The target is the DesA/ISL3 alpha bundle tail domain-containing protein from Paraburkholderia hospita, or possibly one domain of it: MDEPQRRQLPQIFANSQKLRTYIELRNELAAMWERSNASREQLLVQLQDWCHRAEQSGIKALQEFAMRLRRYA

The starting binder was a 124-residue nanobody, numbered here sequentially along its chain: DVQLVESGGGLVQPGGSLRLSCAYSGSISSIFLMDWYRQAPGKERELVAGILMKKIFDADSTNYADSVKGRFTISRDSAKNTVYLQMNSLKPEDTAVYYCNAFILSRTDTGSYWGQGTQVTVSS

Here is the predicted structure of the unmutated complex.
Amino acid sequence: MDEPQRRQLPQIFANSQKLRTYIELRNELAAMWERSNASREQLLVQLQDWCHRAEQSGIKALQEFAMRLRRYA
Amino acid sequence: DVQLVESGGGLVQPGGSLRLSCAYSGSISSIFLMDWYRQAPGKERELVAGILMKKIFDADSTNYADSVKGRFTISRDSAKNTVYLQMNSLKPEDTAVYYCNAFILSRTDTGSYWGQGTQVTVSS
């Protein structure tokens, strides 16, 4: 049976530390998306900080998303 | 899984307009960002416009390549699960296959999903 061609959460996360880092950063991003109390300026600072941490994470998917997200800041 | 279907391409004269549609389905809540890219023959695929799929500010957050600013507009209609690219003042340089892209982040899936593309040809 052929493997799916779609991009998926790397099934090759052999390191539970990278998986934990991914989940934490993803959940933090999702929480920022759901919050309504922060000002625009506060959200921009939070997103810049998140992008920096994603870029330093060593996780390619997060690095790519951070690069795309920076185009909106 | 996310599925993307583009439509609305065609042949148009310079100065004309087209509206592209990208219908998305599947794991919609995992989609954080949707972009339009284009690829002309012999060139690399390039970003045209993008839109954040969550309203984290008062209005939709969008961005555009410099070459299309003021001519193209990206928008979305969440009730129809569709993102649009309105292309005005079309030039021969806009001739390309246009691709919709969704970037997802979920607990079990991450990365880009691509549509199959729609051809836009701007010619006299």
């Amino acid at each position: 049976m052929d493997e799916p061609q779609r991009r998926q959460l790397p099934q090759i996360f052999a390191n539970s530390q990278k998986l934990r880092t991914y989940i934490e950063l993803r959940n933090e991003l999702a929480a920022m998306w759901e919050r309504s109390n922060a000002s625009r300026e506060q959200l921009l600072v939070q997103l810049q900080d998140w992008c920096h941490r994603a870029e330093q994470s060593g996780i390619k998917a997060l690095q790519e998303f951070a690069m795309r997200l920076r185009r909106y800041a | 899984d996310v599925q993307l279907v583009e439509s609305g391409g065609g042949l148009v004269q310079p100065g004309g307009s087209l509206r592209l549609s990208c219908a998305y389905s599947g794991s919609i809540s995992s989609i954080f960002l949707m972009d339009w890219y284009r690829q002309a023959p012999g060139k690399e695929r390039e970003l045209v416009a993008g839109i954040l799929m969550k309203k984290i500010f008062d209005a939709d957050s969008t961005n555009y390549a410099d070459s299309v600013k003021g001519r193209f507009t990206i928008s979305r209609d969440s009730a129809k699960n569709t993102v649009y690219l309105q292309m005005n003042s079309l030039k021969p340089e806009d001739t390309a296959v246009y691709y919709c892209n969704a970037f997802i982040l979920s607990r079990t899936d991450t990365g880009s999903y691509w549509g199959q593309g729609t051809q836009v040809t701007v010619s006299s």

The site was mostly helical. It offered nonpolar side chains such as the target's L29, W33, F65 and L69, along with the tyrosines Y22 and Y72 and the arginines R26, R40, R68 and R71. All complexes here were modelled, so every binding outcome is a prediction rather than a measurement.

## Design 1: CDR2 and CDR3

With L52->W + K54->R + S106->Y, the modelled interface deteriorated sharply. Binder L52 had rested against the target's L69 and Y72, K54 against its W33, and the S106 backbone had hydrogen-bonded to its Y22. No reliable pose emerged, leaving the cause unclear.

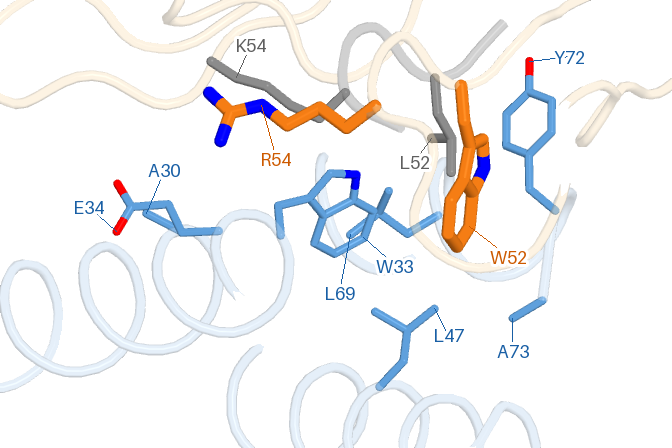
L52->W and K54->R near target W33, L69 and Y72, with old side chains gray, new ones orange and target residues blue. In every panel, a dashed line is a polar contact in that particular model; only those that persist from model to model count as bonds in the text.

## Design 2: positions 33, 103 and 106

L33->W + F103->N + S106->A was computed to be favorable and became the working design. In CDR1, tryptophan kept leucine's contacts with target F65, R68 and Y72 and added L69, plausibly because its broad ring covered more surface. In CDR3, N103 gave up most of phenylalanine's packing, while A106 retained the backbone bond to target Y22. The pose shifted: binder F32 and K54 gained hydrogen bonds around target W33, and D35 lost its salt bridge to target R68.

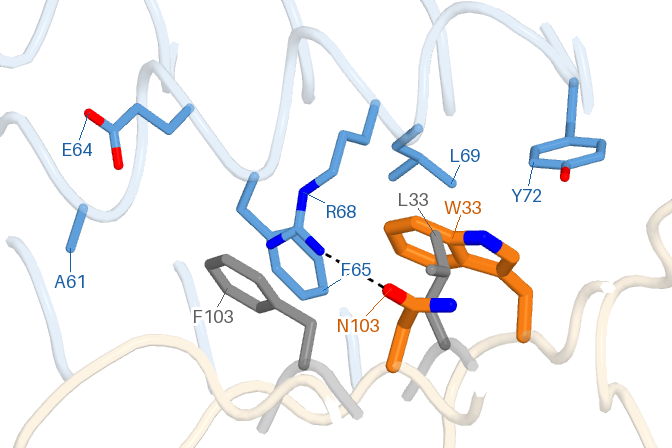
L33->W and F103->N beside target E64, F65, R68, L69 and Y72.

## Design 3: positions 32 and 55

F32->W + K55->S was expected to hurt badly. Binder W32 reached the target's L47 and L69, but the pose moved and K54 lost its hydrogen bonds to the target backbone. Position 55 made no lasting contact either way, so the larger ring is the likelier cause.

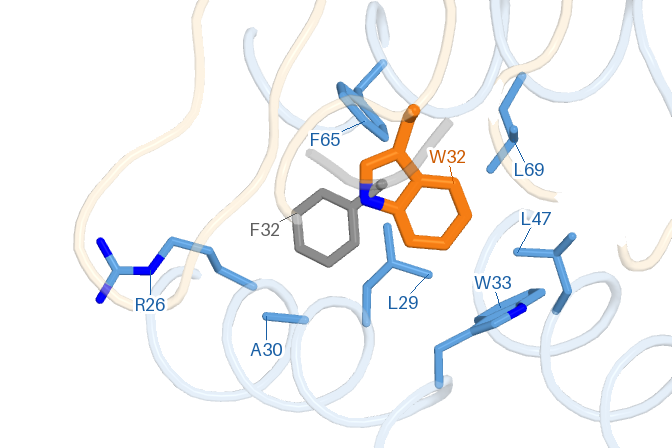
F32->W among target L29, W33, L47, F65 and L69.

## Design 4: three changes of charge

D35->N + R107->S + S112->R was computed to be strongly unfavorable. Binder D35 had hydrogen-bonded to target Y72, and R107 had sat near the like-charged target R26. No dependable pose remained, though removing an acid and adding an arginine near target R68 may have outweighed any relief at R26.

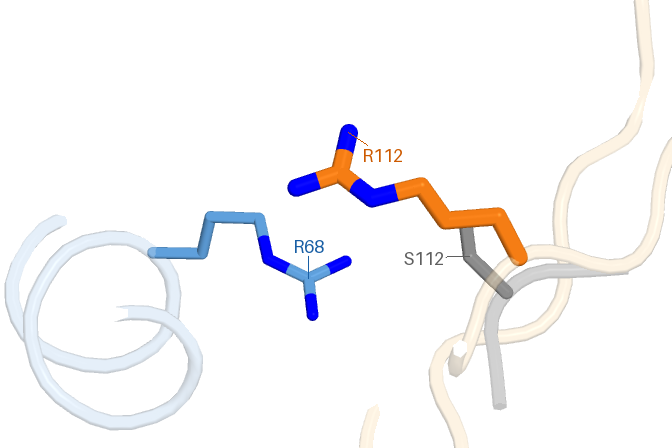
S112->R and target R68, with the variant laid onto the earlier pose.

## Design 5: positions 35 and 55

The modelled interface deteriorated greatly under D35->P + K55->L, and the binder's placement became uncertain. Proline could not supply the side-chain hydrogen bond to target Y72 and may have distorted the binder's strand. Binder K55 had no persistent contact to lose.

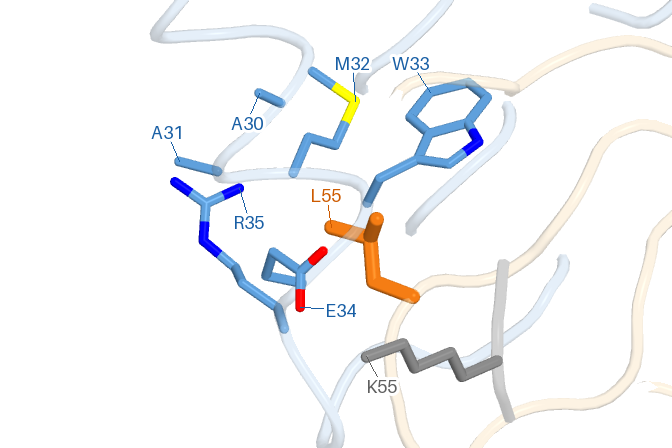
K55->L near target M32, W33 and E34, with the variant laid onto the earlier pose.

## Design 6: positions 32 and 105

F32->Y + L105->Q was expected to hurt severely. Binder F32 had lain against target L29, A30, W33 and F65, and L105 among target Y22, R26, W50, L62 and F65. Both mutations brought polar groups to largely greasy surroundings, which may explain why no convincing pose formed.

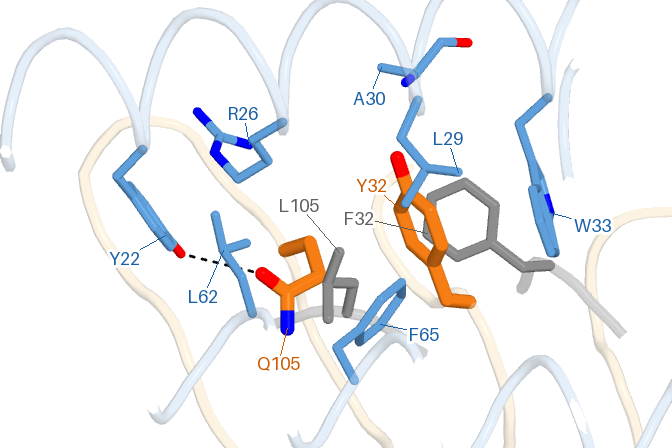
F32->Y and L105->Q near target Y22, R26, L29, W33 and F65.

## Design 7: three aromatic residues

F32->G + W33->L + F57->A was computed to be unfavorable. Binder G32 only grazed target W33, and A57 let go of target S39, R40 and L43. L33 kept the same partners as tryptophan, but binder K54's hydrogen bonds disappeared. Lost nonpolar coverage is a plausible explanation.

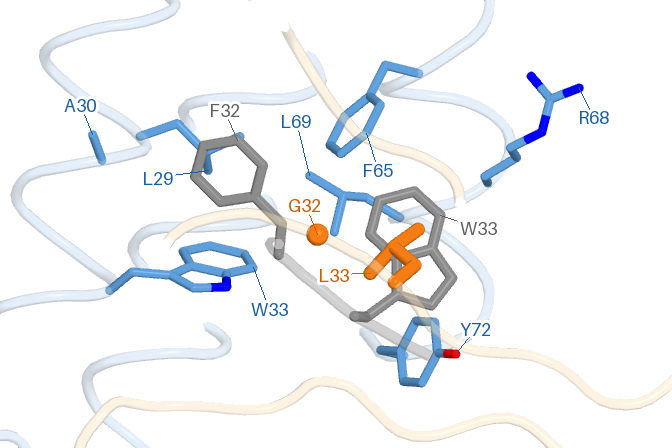
W33->L and F32->G beside target L29, W33, F65, L69 and Y72.

## Design 8: CDR1 and CDR2

For W33->L + L52->F + I56->Y, the modelled interface deteriorated markedly. Binder L33 again kept its neighbors, F52 traded target Y72 for L69, and Y56 only brushed target W33, E34 and R35. Binder F32 and K54 lost their hydrogen bonds to the target, perhaps because the loops sat less snugly.

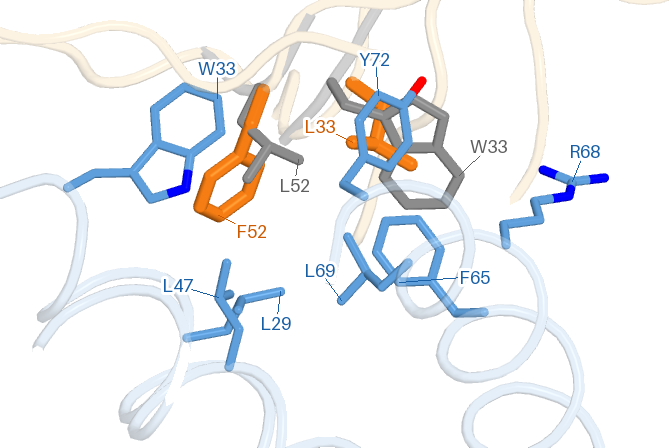
W33->L and L52->F near target W33, F65, L69 and Y72, with the old binder laid onto the new pose.

## Design 9: positions 33 and 107

W33->Q + R107->H was expected to hurt a great deal. Binder Q33 held only target R68, abandoning F65, L69 and Y72, and the hydrogen bonds from binder F32 and K54 vanished. Histidine eased the like-charge pairing with target R26, but that apparently could not offset the lost packing.

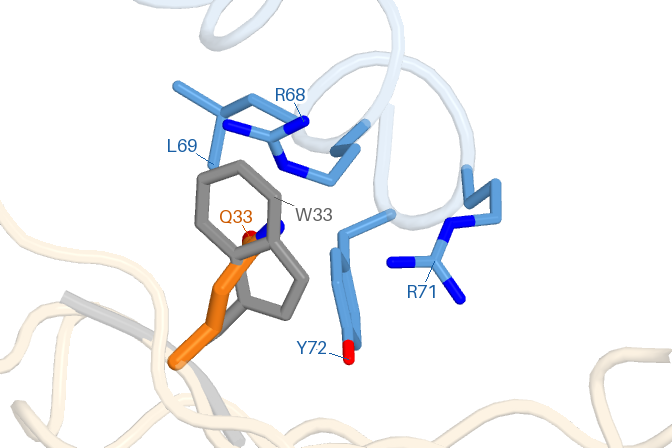
W33->Q near target R68, L69 and Y72, with the old binder laid onto the new pose.

## Design 10: positions 56 and 105

I56->V + L105->G was computed to be highly unfavorable, with no settled pose. Binder I56 had only skimmed target A38, whereas L105 had occupied the pocket around target W50, L62 and F65. Emptying that pocket probably mattered more.

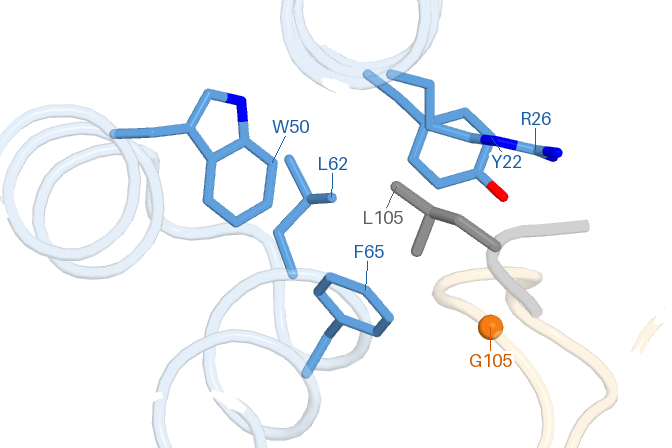
L105->G among target Y22, R26, W50, L62 and F65.

## Design 11: positions 33 and 106

The modelled interface deteriorated with W33->F + A106->I. Binder F33 touched the same residues as tryptophan, and I106 kept the backbone bond to target Y22. However, binder L105 lost contact with that tyrosine and K54 lost its bond to target M32. These modest changes do not reveal which mutation was responsible.

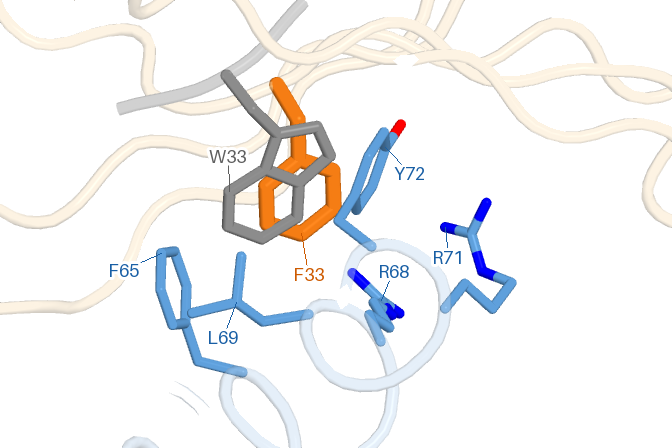
W33->F beside target F65, R68, L69 and Y72.

## Design 12: positions 51 and 105

I51->T + L105->F was expected to hurt substantially, and the complex could not be placed reliably. Binder I51 had made only glancing contact with target Y72. Phenylalanine kept position 105 nonpolar, but its rigid ring may not have suited the space leucine occupied.

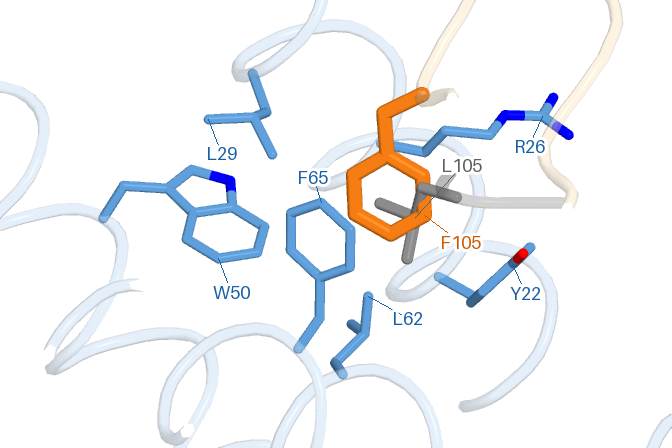
L105->F among target Y22, R26, W50, L62 and F65.

## Design 13: positions 32 and 54

With F32->I + K54->R, the modelled interface improved, giving a new working design. Binder I32 kept target L29, W33 and F65 and exchanged A30 for L69, suggesting that a branched aliphatic group suited this patch. As the pose shifted, the backbone bond to target W33 passed from binder position 32 to I31. Binder R54 stayed bonded to that tryptophan's backbone but released target M32 and L43. Arginine had also appeared in design 1, and its own effect remains unresolved.

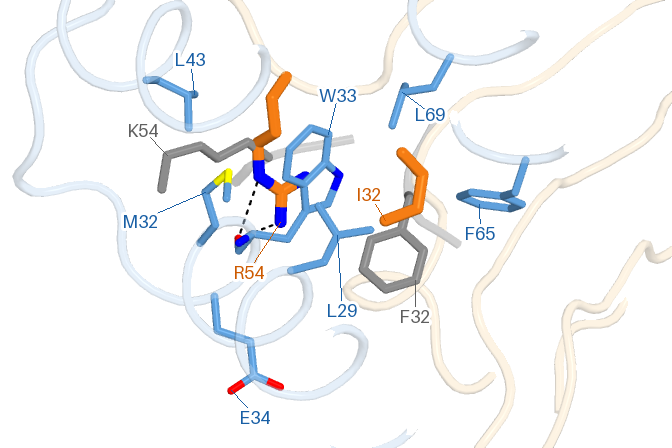
F32->I and K54->R near target L29, M32, W33, F65 and L69.

## Design 14: neighbors in CDR3

I104->V + L105->K was computed to be very unfavorable and yielded no trustworthy pose. Binder I104 had been marginal to the interface, while L105 now also reached target L29 and bonded through its backbone to target R26. Burying a positive charge beside that arginine was probably costly.

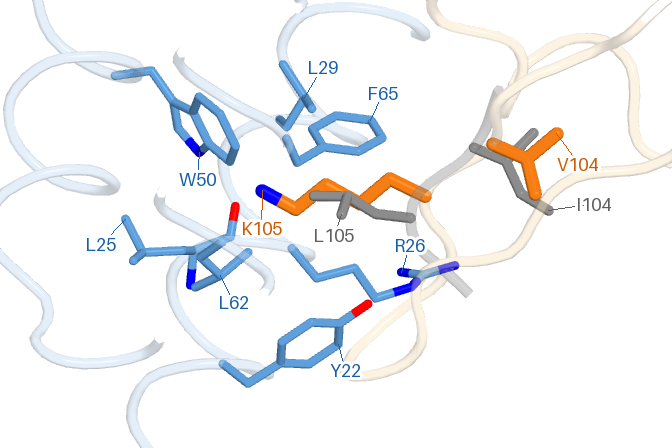
L105->K and I104->V near target R26, L29, W50 and F65, with the variant laid onto the earlier pose.

## Design 15: positions 35 and 56

D35->E + I56->Y was expected to help, and it was carried forward as the working design. Binder E35 kept the hydrogen bond to target Y72 and added salt bridges to target R68 and R71, presumably through its longer reach. At position 56, contacts moved from target L43, L44 and A73 to E34, R35 and S36. In the shifted pose, binder K55 left the like-charged target R40 and bonded backbone to backbone with target W33. Neither mutation was tested alone.

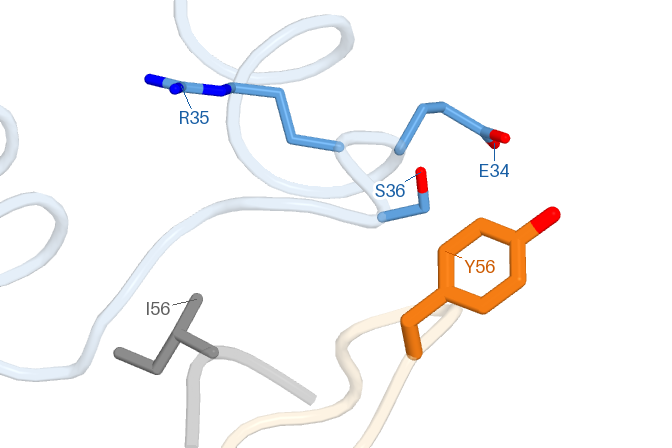
I56->Y beside target E34, R35 and S36, with the old binder laid onto the new pose.

## Design 16: positions 50, 112 and 113

Under G50->Y + S112->G + Y113->L, the modelled interface deteriorated drastically, leaving no clear pose. Binder G50 had sat just within reach of target Y72, where a ring may have lacked room. Glycine at 112 removed serine's hydroxyl, the likely source of a bond to target R68. Binder Y113 had made no stable contact.

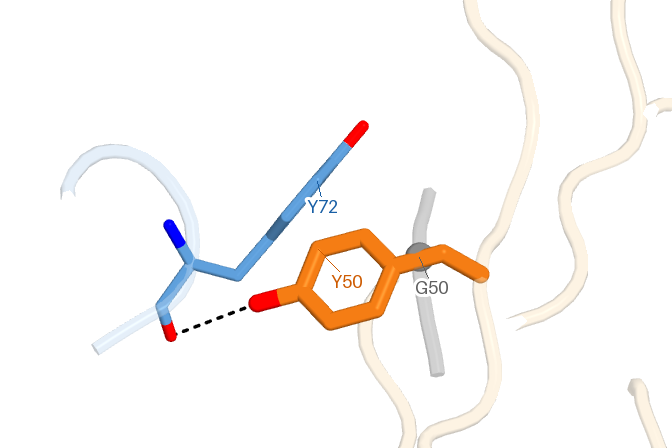
G50->Y next to target Y72.

## Design 17: positions 52, 101 and 105

L52->Y + N101->D + L105->I was computed to be heavily unfavorable. Binder L52 had touched target W33 and Y72, and N101 had hydrogen-bonded to target R68. An acid near that arginine looks reasonable, so extra bulk at 52 or altered branching at 105 may be responsible, but without a credible pose this is speculation.

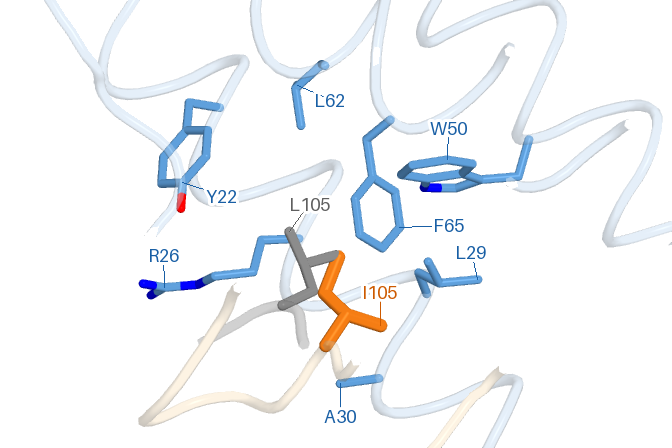
L105->I among target Y22, R26, L29, W50 and F65.

## The resulting binder

Design 15 was the best overall, with a well-defined modelled interface predicted to be far better than the starting one. It carried F32->I + L33->W + D35->E + K54->R + I56->Y + F103->N + S106->A.

Its sequence was: DVQLVESGGGLVQPGGSLRLSCAYSGSISSIIWMEWYRQAPGKERELVAGILMRKYFDADSTNYADSVKGRFTISRDSAKNTVYLQMNSLKPEDTAVYYCNANILARTDTGSYWGQGTQVTVSS

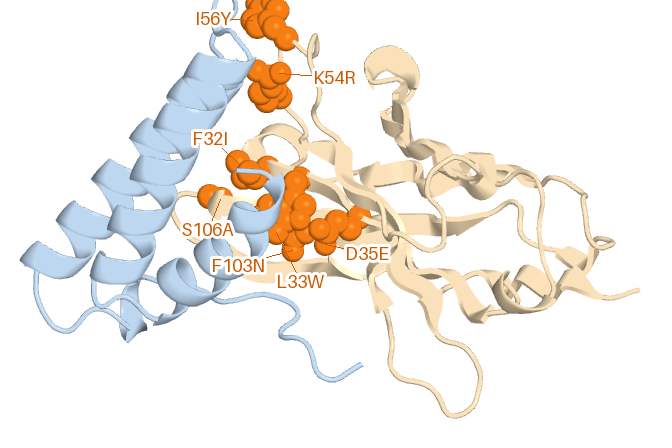
The final complex, with the target pale blue, the binder pale orange and side chains that differ from the start as orange spheres.

## What this target wants

The predictions favor a nonpolar core with carefully matched shapes. Binder I32 covered target L29, W33, F65 and L69, while the broad ring of binder W33 spanned F65, R68, L69 and Y72. Binder L105 sat among target Y22, R26, L29, W50 and F65, and every design replacing it fared far worse, even with isoleucine.

Around that core, the models favor acidic and polar partners for the target's arginines. Binder E35 paired with R68 and R71, binder D60 paired with R40, and binder Y37, N101, N103 and S112 hydrogen-bonded to R68. At the edges, the binder's R54, K55 and Y56 lay along target residues 33 to 36, and its A106 backbone held target Y22.

The predictions argue against glycine, tyrosine or tryptophan at binder position 32, smaller residues at 33, losing the acid at 35, and aromatic rings at 52. Because mutations always came in groups, each of these preferences is an inference.